Student: A tryptophan flanked by histidine and glycine stands out in a loop of our target, a DUF5655 domain-containing protein from Proteus vulgaris.

The target sequence is MEVRRSSYTLEDHPYIAIGASKDLYQAFRKEVLALDENVEEEFLKLYVAFKLDTNIVDVIPQVSGLLLSLNCKYTDIYDPKGICNDMTNIGHWGNGDVELRINNVSDISYAIQLIRQVIDMQIEG

The starting minibinder, 75 residues long, is MEEFLRFLEELAPFLPFDELMDMLVEYLVRNGSFSDEELEEKFRMFMEELDMDISEEFYERKLEIFKKRYFSLAQ

Computed backbone of the complex, before any changes:
């Protein structure tokens, strides 16, 4: 009974390691890491965290797409496209109160804009 | 309880967190009457199985949602 797993890898997440969401994840990952040299990717048991001083976005791999949990309050995010969901009173994976789904590479640019807002909040706050 | 938590952990890659939490709530309502402090212990065991990386603030908020749902269902 080995219940202590202090490290996971990409291979523990088949949807993004070898599945249909692999290319989307790699494109998304590249853009998130480019936001700041100190952003780090951490593979967890059930999802992937991108961290600065604390988590900025938690990525839940899906069979076709990525579910993103943004570490901020719903009232603090500027979402003119209206694609973010308010998770304030709903249990969900990861940190924060904001969730959105991306399904293809064309969704990445807007998602990055949202993640930059999270980074800015953490630096100011 | 430990066996049920392992069952939930096996389902976790395939289900929303909210659904897993509701399954735990229903299980607890059917299997006893628990105080606030006892529910906090059960939730801690549940969260340990999932091994999430979340802040204390967001842990407490998930805990509050869990307890609210338990007491709402238990009447």
């Amino acid at each position: 009974m080995e219940v202590r797993r202090s490290s996971y890898t990409l291979e523990d997440h088949p949807y993004i390691a070898i599945g249909a969401s692999k290319d989307l994840y790699q494109a998304f990952r590249k853009e998130v890491l480019a936001l700041d040299e100190n952003v780090e990717e951490e593979f967890l048991k059930l999802y992937v965290a991108f961290k600065l001083d604390t988590n900025i976005v938690d990525v839940i791999p899906q069979v076709s797409g990525l579910l993103l949990s943004l570490n901020c309050k719903y009232t603090d995010i500027y979402d003119p496209k209206g694609i973010c969901n308010d998770m304030t009173n709903i249990g969900h994976w990861g940190n924060g109160d904001v969730e959105l789904r991306i399904n293809n590479v064309s969704d990445i640019s807007y998602a990055i804009q949202l993640i930059r807002q999270v980074i800015d909040m953490q630096i100011e706050g | 309880m430990e066996e049920f938590l392992r069952f939930l952990e096996e389902l976790a890659p395939f289900l929303p967190f909210d659904e897993l939490m509701d399954m735990l709530v229903e299980y607890l309502v059917r299997n006893g009457s628990f105080s606030d402090e006892e529910l906090e212990e059960k939730f801690r065991m549940f969260m340990e199985e999932l091994d999430m990386d979340i802040s204390e603030e967001f842990y407490e908020r998930k805990l509050e949602i869990f307890k609210k749902r338990y007491f709402s269902l238990a009447q």

How do they meet?

Tutor: Every structure and outcome here is computed, and none is measured in an assay. Binder Ala12, Phe17, Leu20, Leu50 and Met52 surround that tryptophan, Trp93. The binder also reaches a second target loop, from Leu44 to Tyr47. Each mutant is built on the running best and compared with it.

Student: What comes of changing binder aspartate 18 to glutamine and lysine 67 to isoleucine?

Tutor: The mutant is predicted to bind better and becomes the running best. Gln18 keeps the hydrogen bond to target Gly91's backbone but leaves neighboring Ile90, while position 67 has no lasting target contact either way. These contacts don't explain the gain.

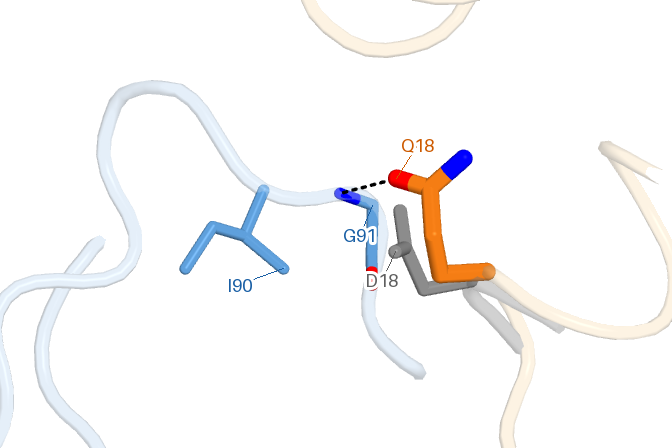
Aspartate 18 to glutamine, with the old side chain gray, the new one orange, and target Ile90 and Gly91 blue. Only one of the repeated predictions is pictured each time, with dashes for its possible hydrogen bonds; only those that persist from model to model count as bonds in the text.

Student: And glutamate 9 to arginine, leucine 20 to phenylalanine and serine 55 to alanine?

Tutor: They are predicted to destabilize the complex greatly and are dropped. Positions 20 and 55 keep their partners, but Arg9 loses the salt bridge to target Lys45. Putting two positive charges together is a plausible cause, though it isn't isolated.

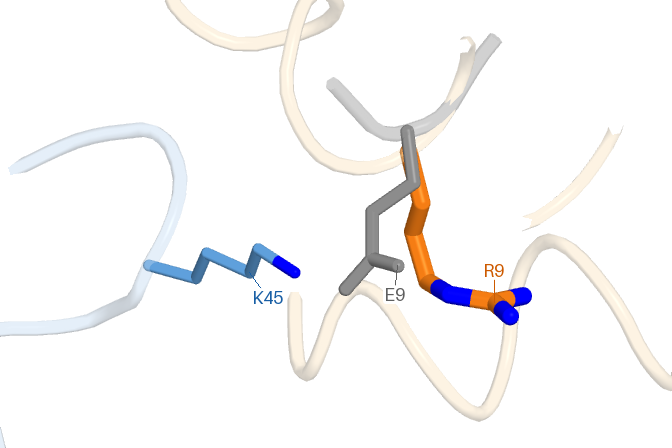
Glutamate 9 to arginine, beside target Lys45.

Student: What about serine 55 to glycine?

Tutor: That is computed to be unfavorable, so serine stays. The backbone hydrogen bond to target Asn95 survives, but binder Arg61 loses its bond to target Thr88. Glycine may loosen this binder loop.

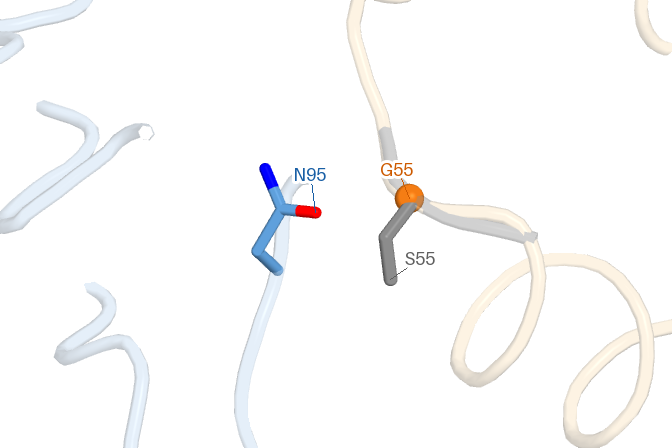
Serine 55 to glycine, beside target Asn95.

Student: Next door, isoleucine 54 to lysine?

Tutor: It is predicted to bind much worse and is discarded. Isoleucine rests against target Gly94 and Asn95, whereas lysine finds no stable partner, and binder Asp53 loses hold of target Leu44 and Asn55. This spot seems to suit a nonpolar side chain.

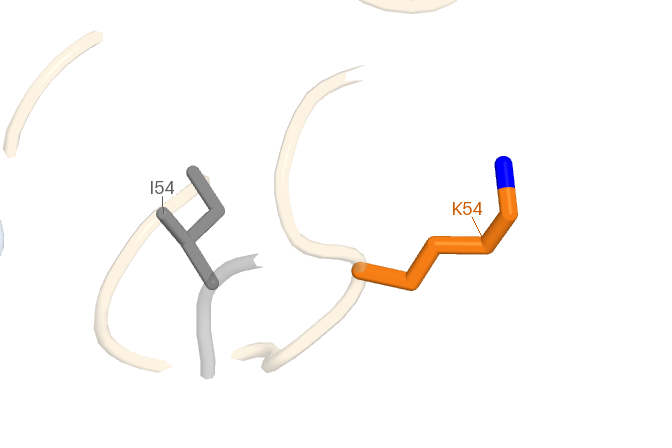
Isoleucine 54 to lysine, with the old binder overlaid on the new pose.

Student: Alanine 12 to glutamine, isoleucine 54 to alanine and isoleucine 65 to tryptophan?

Tutor: Together they are computed to be highly unfavorable, and none is kept. The original residues touch target Leu46 and Trp93, Gly94 and Asn95, and Asn89 and Ile90, respectively. The mutant cannot be placed reliably, so crowding or lost packing is only a guess.

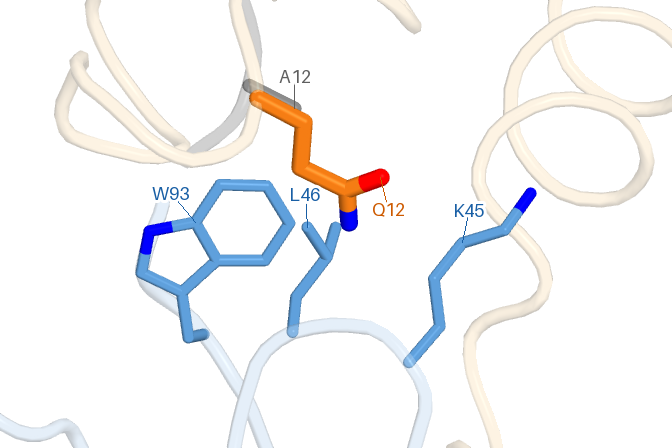
Alanine 12 to glutamine, overlaid on the earlier pose, with target Lys45, Leu46 and Trp93.

Student: How does leucine 15 to glycine fare?

Tutor: It is predicted to bind worse, so leucine remains. This loop residue goes from grazing target Trp93 to forming a backbone hydrogen bond with it, which doesn't account for the loss. Added flexibility might.

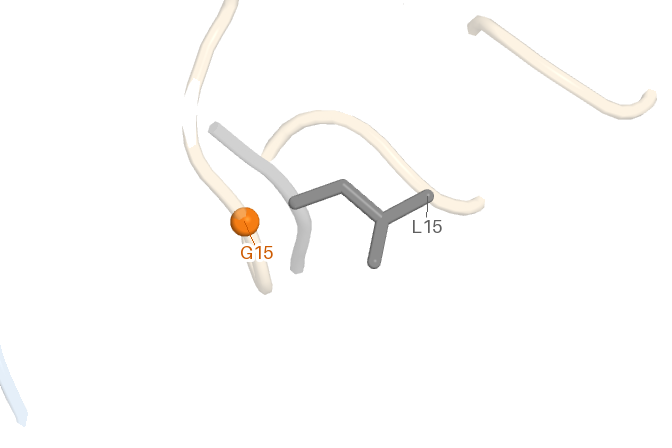
Leucine 15 to glycine in the binder.

Student: Isoleucine 54 to leucine, with arginine 61 to lysine?

Tutor: The pair is predicted to stabilize the complex and carries forward. Leu54 still lies against target Gly94 and Asn95. Lys61, in helix 4, keeps the salt bridge to target Asp97 while giving up the bond to Thr88, and binder Leu15 gains a backbone bond to target Trp93. Both changes conserve the chemistry, and neither can be credited alone.

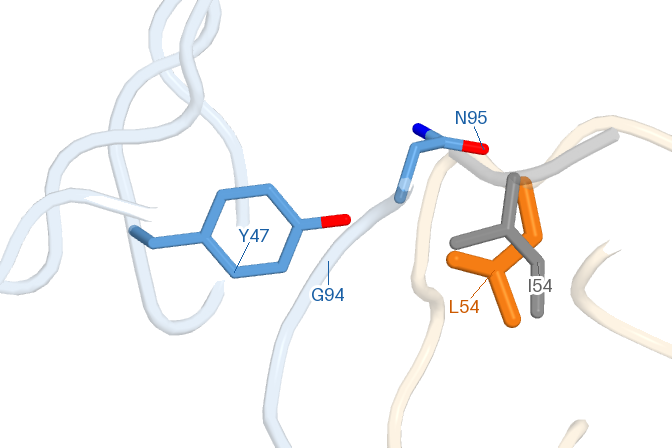
Isoleucine 54 to leucine, with target Tyr47, Gly94 and Asn95.

Student: Aspartate 53 to valine and isoleucine 65 to serine?

Tutor: This mutant is predicted to bind far worse and is set aside. Its placement is uncertain. Valine cannot reproduce Asp53's salt bridge to target Lys51, and serine offers less nonpolar surface to target Ile90, so either could matter.

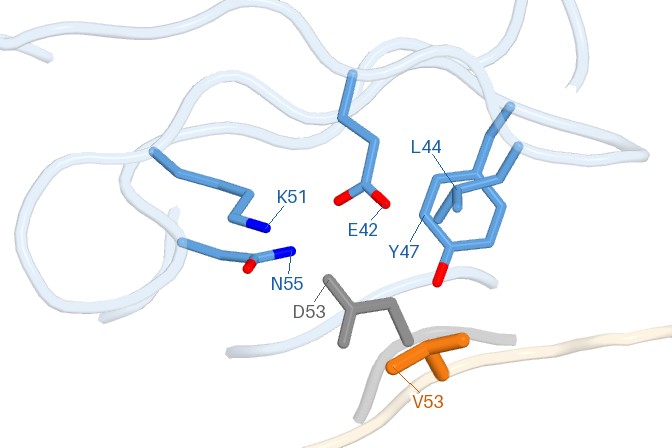
Aspartate 53 to valine, with target Glu42, Leu44, Tyr47 and Lys51.

Student: What does methionine 21 to glutamate do?

Tutor: It is computed to be roughly neutral, leaving the running best unchanged. This helix 2 position goes from no lasting contact to brushing target Gly91, while binder Leu15 loses its bond to target Trp93.

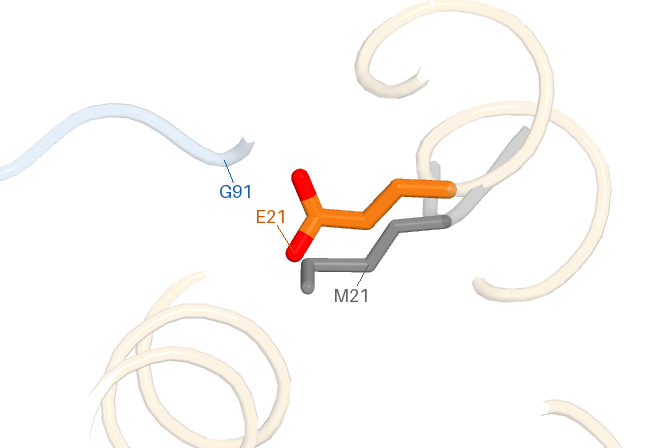
Methionine 21 to glutamate, near target Gly91.

Student: In helix 4, glutamate 57 to tryptophan, lysine 61 to tyrosine and isoleucine 65 to methionine?

Tutor: They are predicted to destabilize the complex severely and are rejected. No dependable arrangement emerges. Tyrosine lacks the charge that pairs with target Asp97, but the other changes may contribute too.

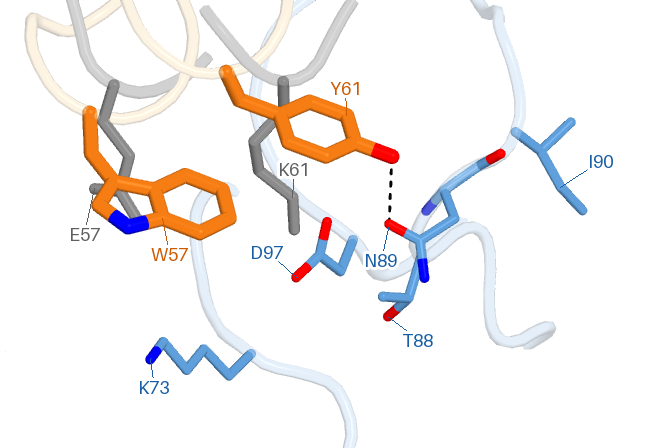
Lysine 61 to tyrosine and glutamate 57 to tryptophan, with target Lys73, Thr88 and Asp97.

Student: And aspartate 51 to glutamate?

Tutor: That is computed to be favorable and joins the running best. Aspartate in this loop merely leans on target Lys45. Glutamate adds a salt bridge to it, and both touches and hydrogen-bonds to target Tyr8. One extra methylene apparently brings the same charge within reach of both.

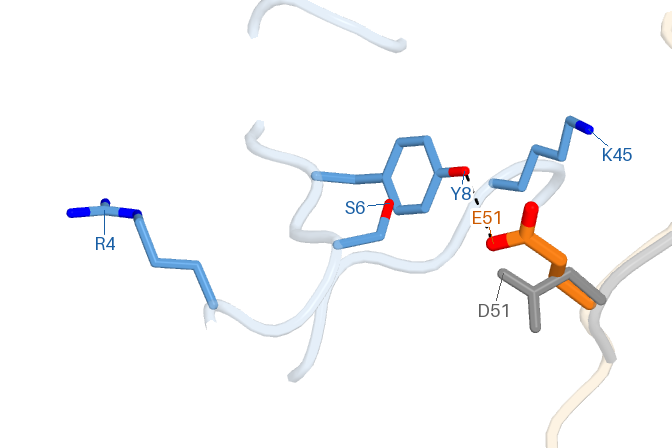
Aspartate 51 to glutamate, with target Arg4, Ser6, Tyr8 and Lys45.

Student: Leucine 15 to isoleucine, plus phenylalanine 17 to valine?

Tutor: The mutant is predicted to bind much worse, and both changes are dropped. Phe17 spans target Gly91, His92 and Trp93, which the smaller valine probably cannot do. With two changes and no trustworthy structure, that remains an inference.

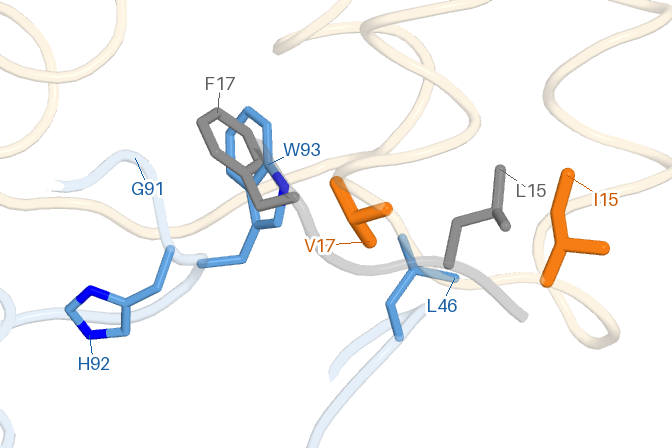
Phenylalanine 17 to valine and leucine 15 to isoleucine, with target Leu46, Gly91, His92 and Trp93.

Student: What about aspartate 53 to tryptophan?

Tutor: It is computed to be strongly unfavorable, so aspartate stays. Despite the like charge of target Glu42 nearby, Asp53 pairs with target Lys51 and makes backbone bonds to Tyr47 and Asn95. The mutant has no reliable placement, suggesting that this polar niche cannot take a bulky, uncharged ring.

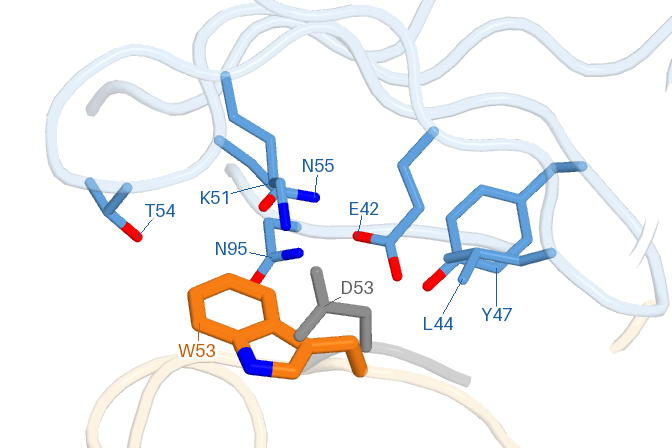
Aspartate 53 to tryptophan, with target Glu42, Tyr47, Lys51 and Asn95.

Student: Methionine 21 to glutamate, glutamate 49 to valine and phenylalanine 58 to serine?

Tutor: This combination is predicted to bind better and becomes the running best. Glu21 only skims target Gly91, and Val49 retains the backbone bond to target Lys45. Ser58 gives up contact with target Gly96 but adds a hydrogen bond to Asn95. That bond may help, although its effect isn't isolated.

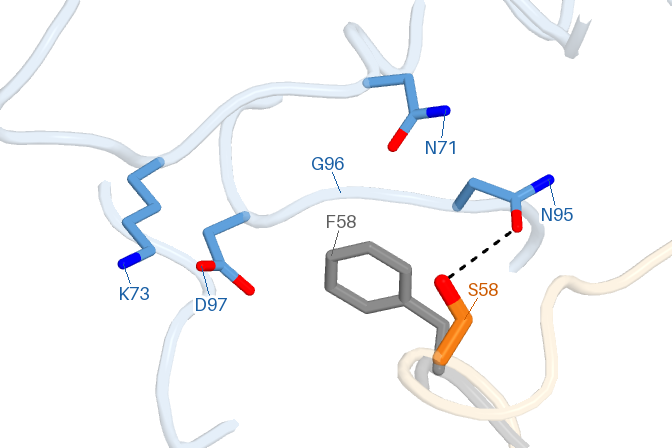
Phenylalanine 58 to serine, with target Asn95, Gly96 and Asp97.

Student: Leucine 50 to tyrosine, glutamate 51 to phenylalanine and serine 55 to histidine?

Tutor: These are predicted to destabilize the complex greatly and are left behind. Positions 50 and 55 retain their partners. Phe51 touches target Tyr8 and Lys45 but forfeits glutamate's hydrogen bond and salt bridge, a likely cost.

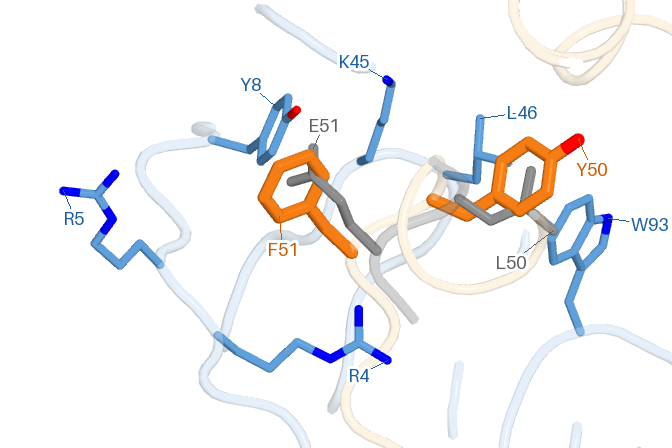
Glutamate 51 to phenylalanine and leucine 50 to tyrosine, with target Tyr8, Lys45, Leu46 and Trp93.

Student: Glutamine 18 to histidine and lysine 62 to tyrosine?

Tutor: The pair is computed to be unfavorable and isn't kept. His18 loses contact with target Gly91. Tyr62 still bonds to the backbone of target His92 and Gly94 and adds packing, so the contacts give no clear explanation. Lysine's charge may suit backbone carbonyls better.

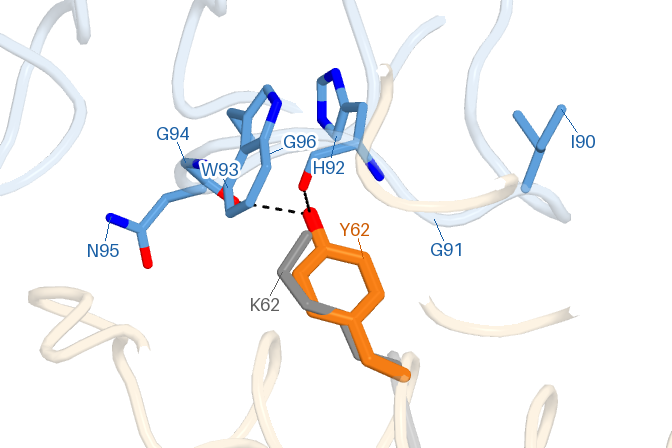
Lysine 62 to tyrosine, with target Gly91, His92 and Gly94.

Student: Alanine 12 to valine and phenylalanine 14 to leucine?

Tutor: That mutant is predicted to bind far worse and is discarded. Val12 loses target Trp93, Leu14 loses a faint contact with target Tyr15, and binder Pro13 leaves target Leu46. Branched valine may fit poorly where alanine tucks in.

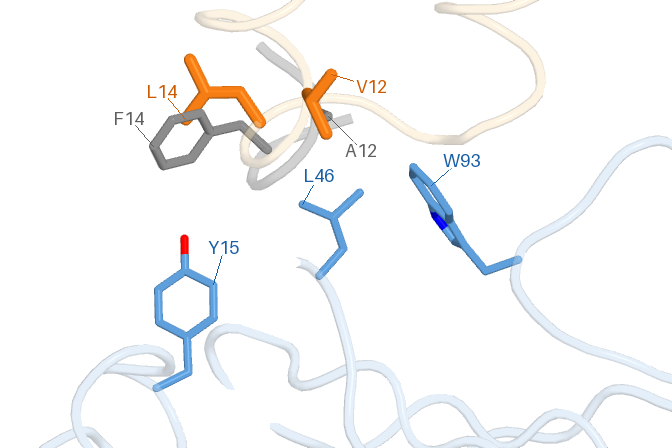
Alanine 12 to valine and phenylalanine 14 to leucine, with target Tyr15, Leu46 and Trp93.

Student: Which design is best overall?

Tutor: The one carrying Gln18, Glu21, Val49, Glu51, Leu54, Ser58, Lys61 and Ile67, which is predicted to bind far better than the start.

Its sequence is MEEFLRFLEELAPFLPFQELEDMLVEYLVRNGSFSDEELEEKFRMFMEVLEMDLSEESYEKKLEIFIKRYFSLAQ

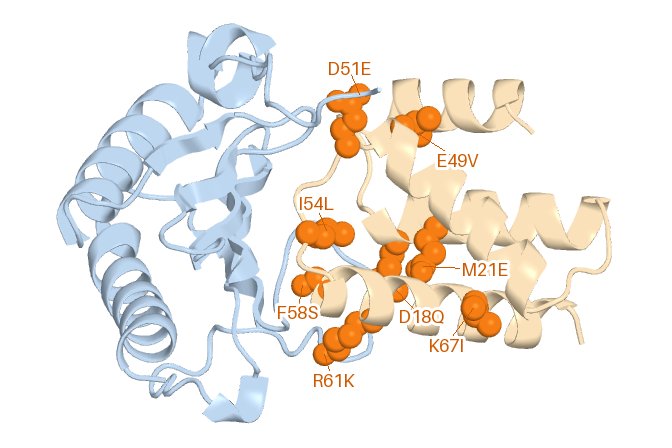
The final complex, with the target pale blue, the binder pale orange and changed side chains as orange spheres.

Student: So what does this target want from a binder?

Tutor: The predictions favor a nonpolar cradle for target Trp93, built from small Ala12, aromatic Phe17, Leu20, Leu50 and Met52, with aliphatic Leu54 and Ile65 along the same target loop. Around it they favor matched charges: binder Glu9 and Glu51 for target Lys45, Asp53 for target Lys51, and Lys61 for target Asp97. Binder Ser55, Ser58 and Lys62 supply hydrogen bonds to the tryptophan's loop.

Single changes argue against glycine at binder positions 15 and 55, lysine at 54 and tryptophan at 53. Combined changes suggest, less firmly, avoiding larger residues at 12, smaller ones at 17, and anything that breaks those salt bridges.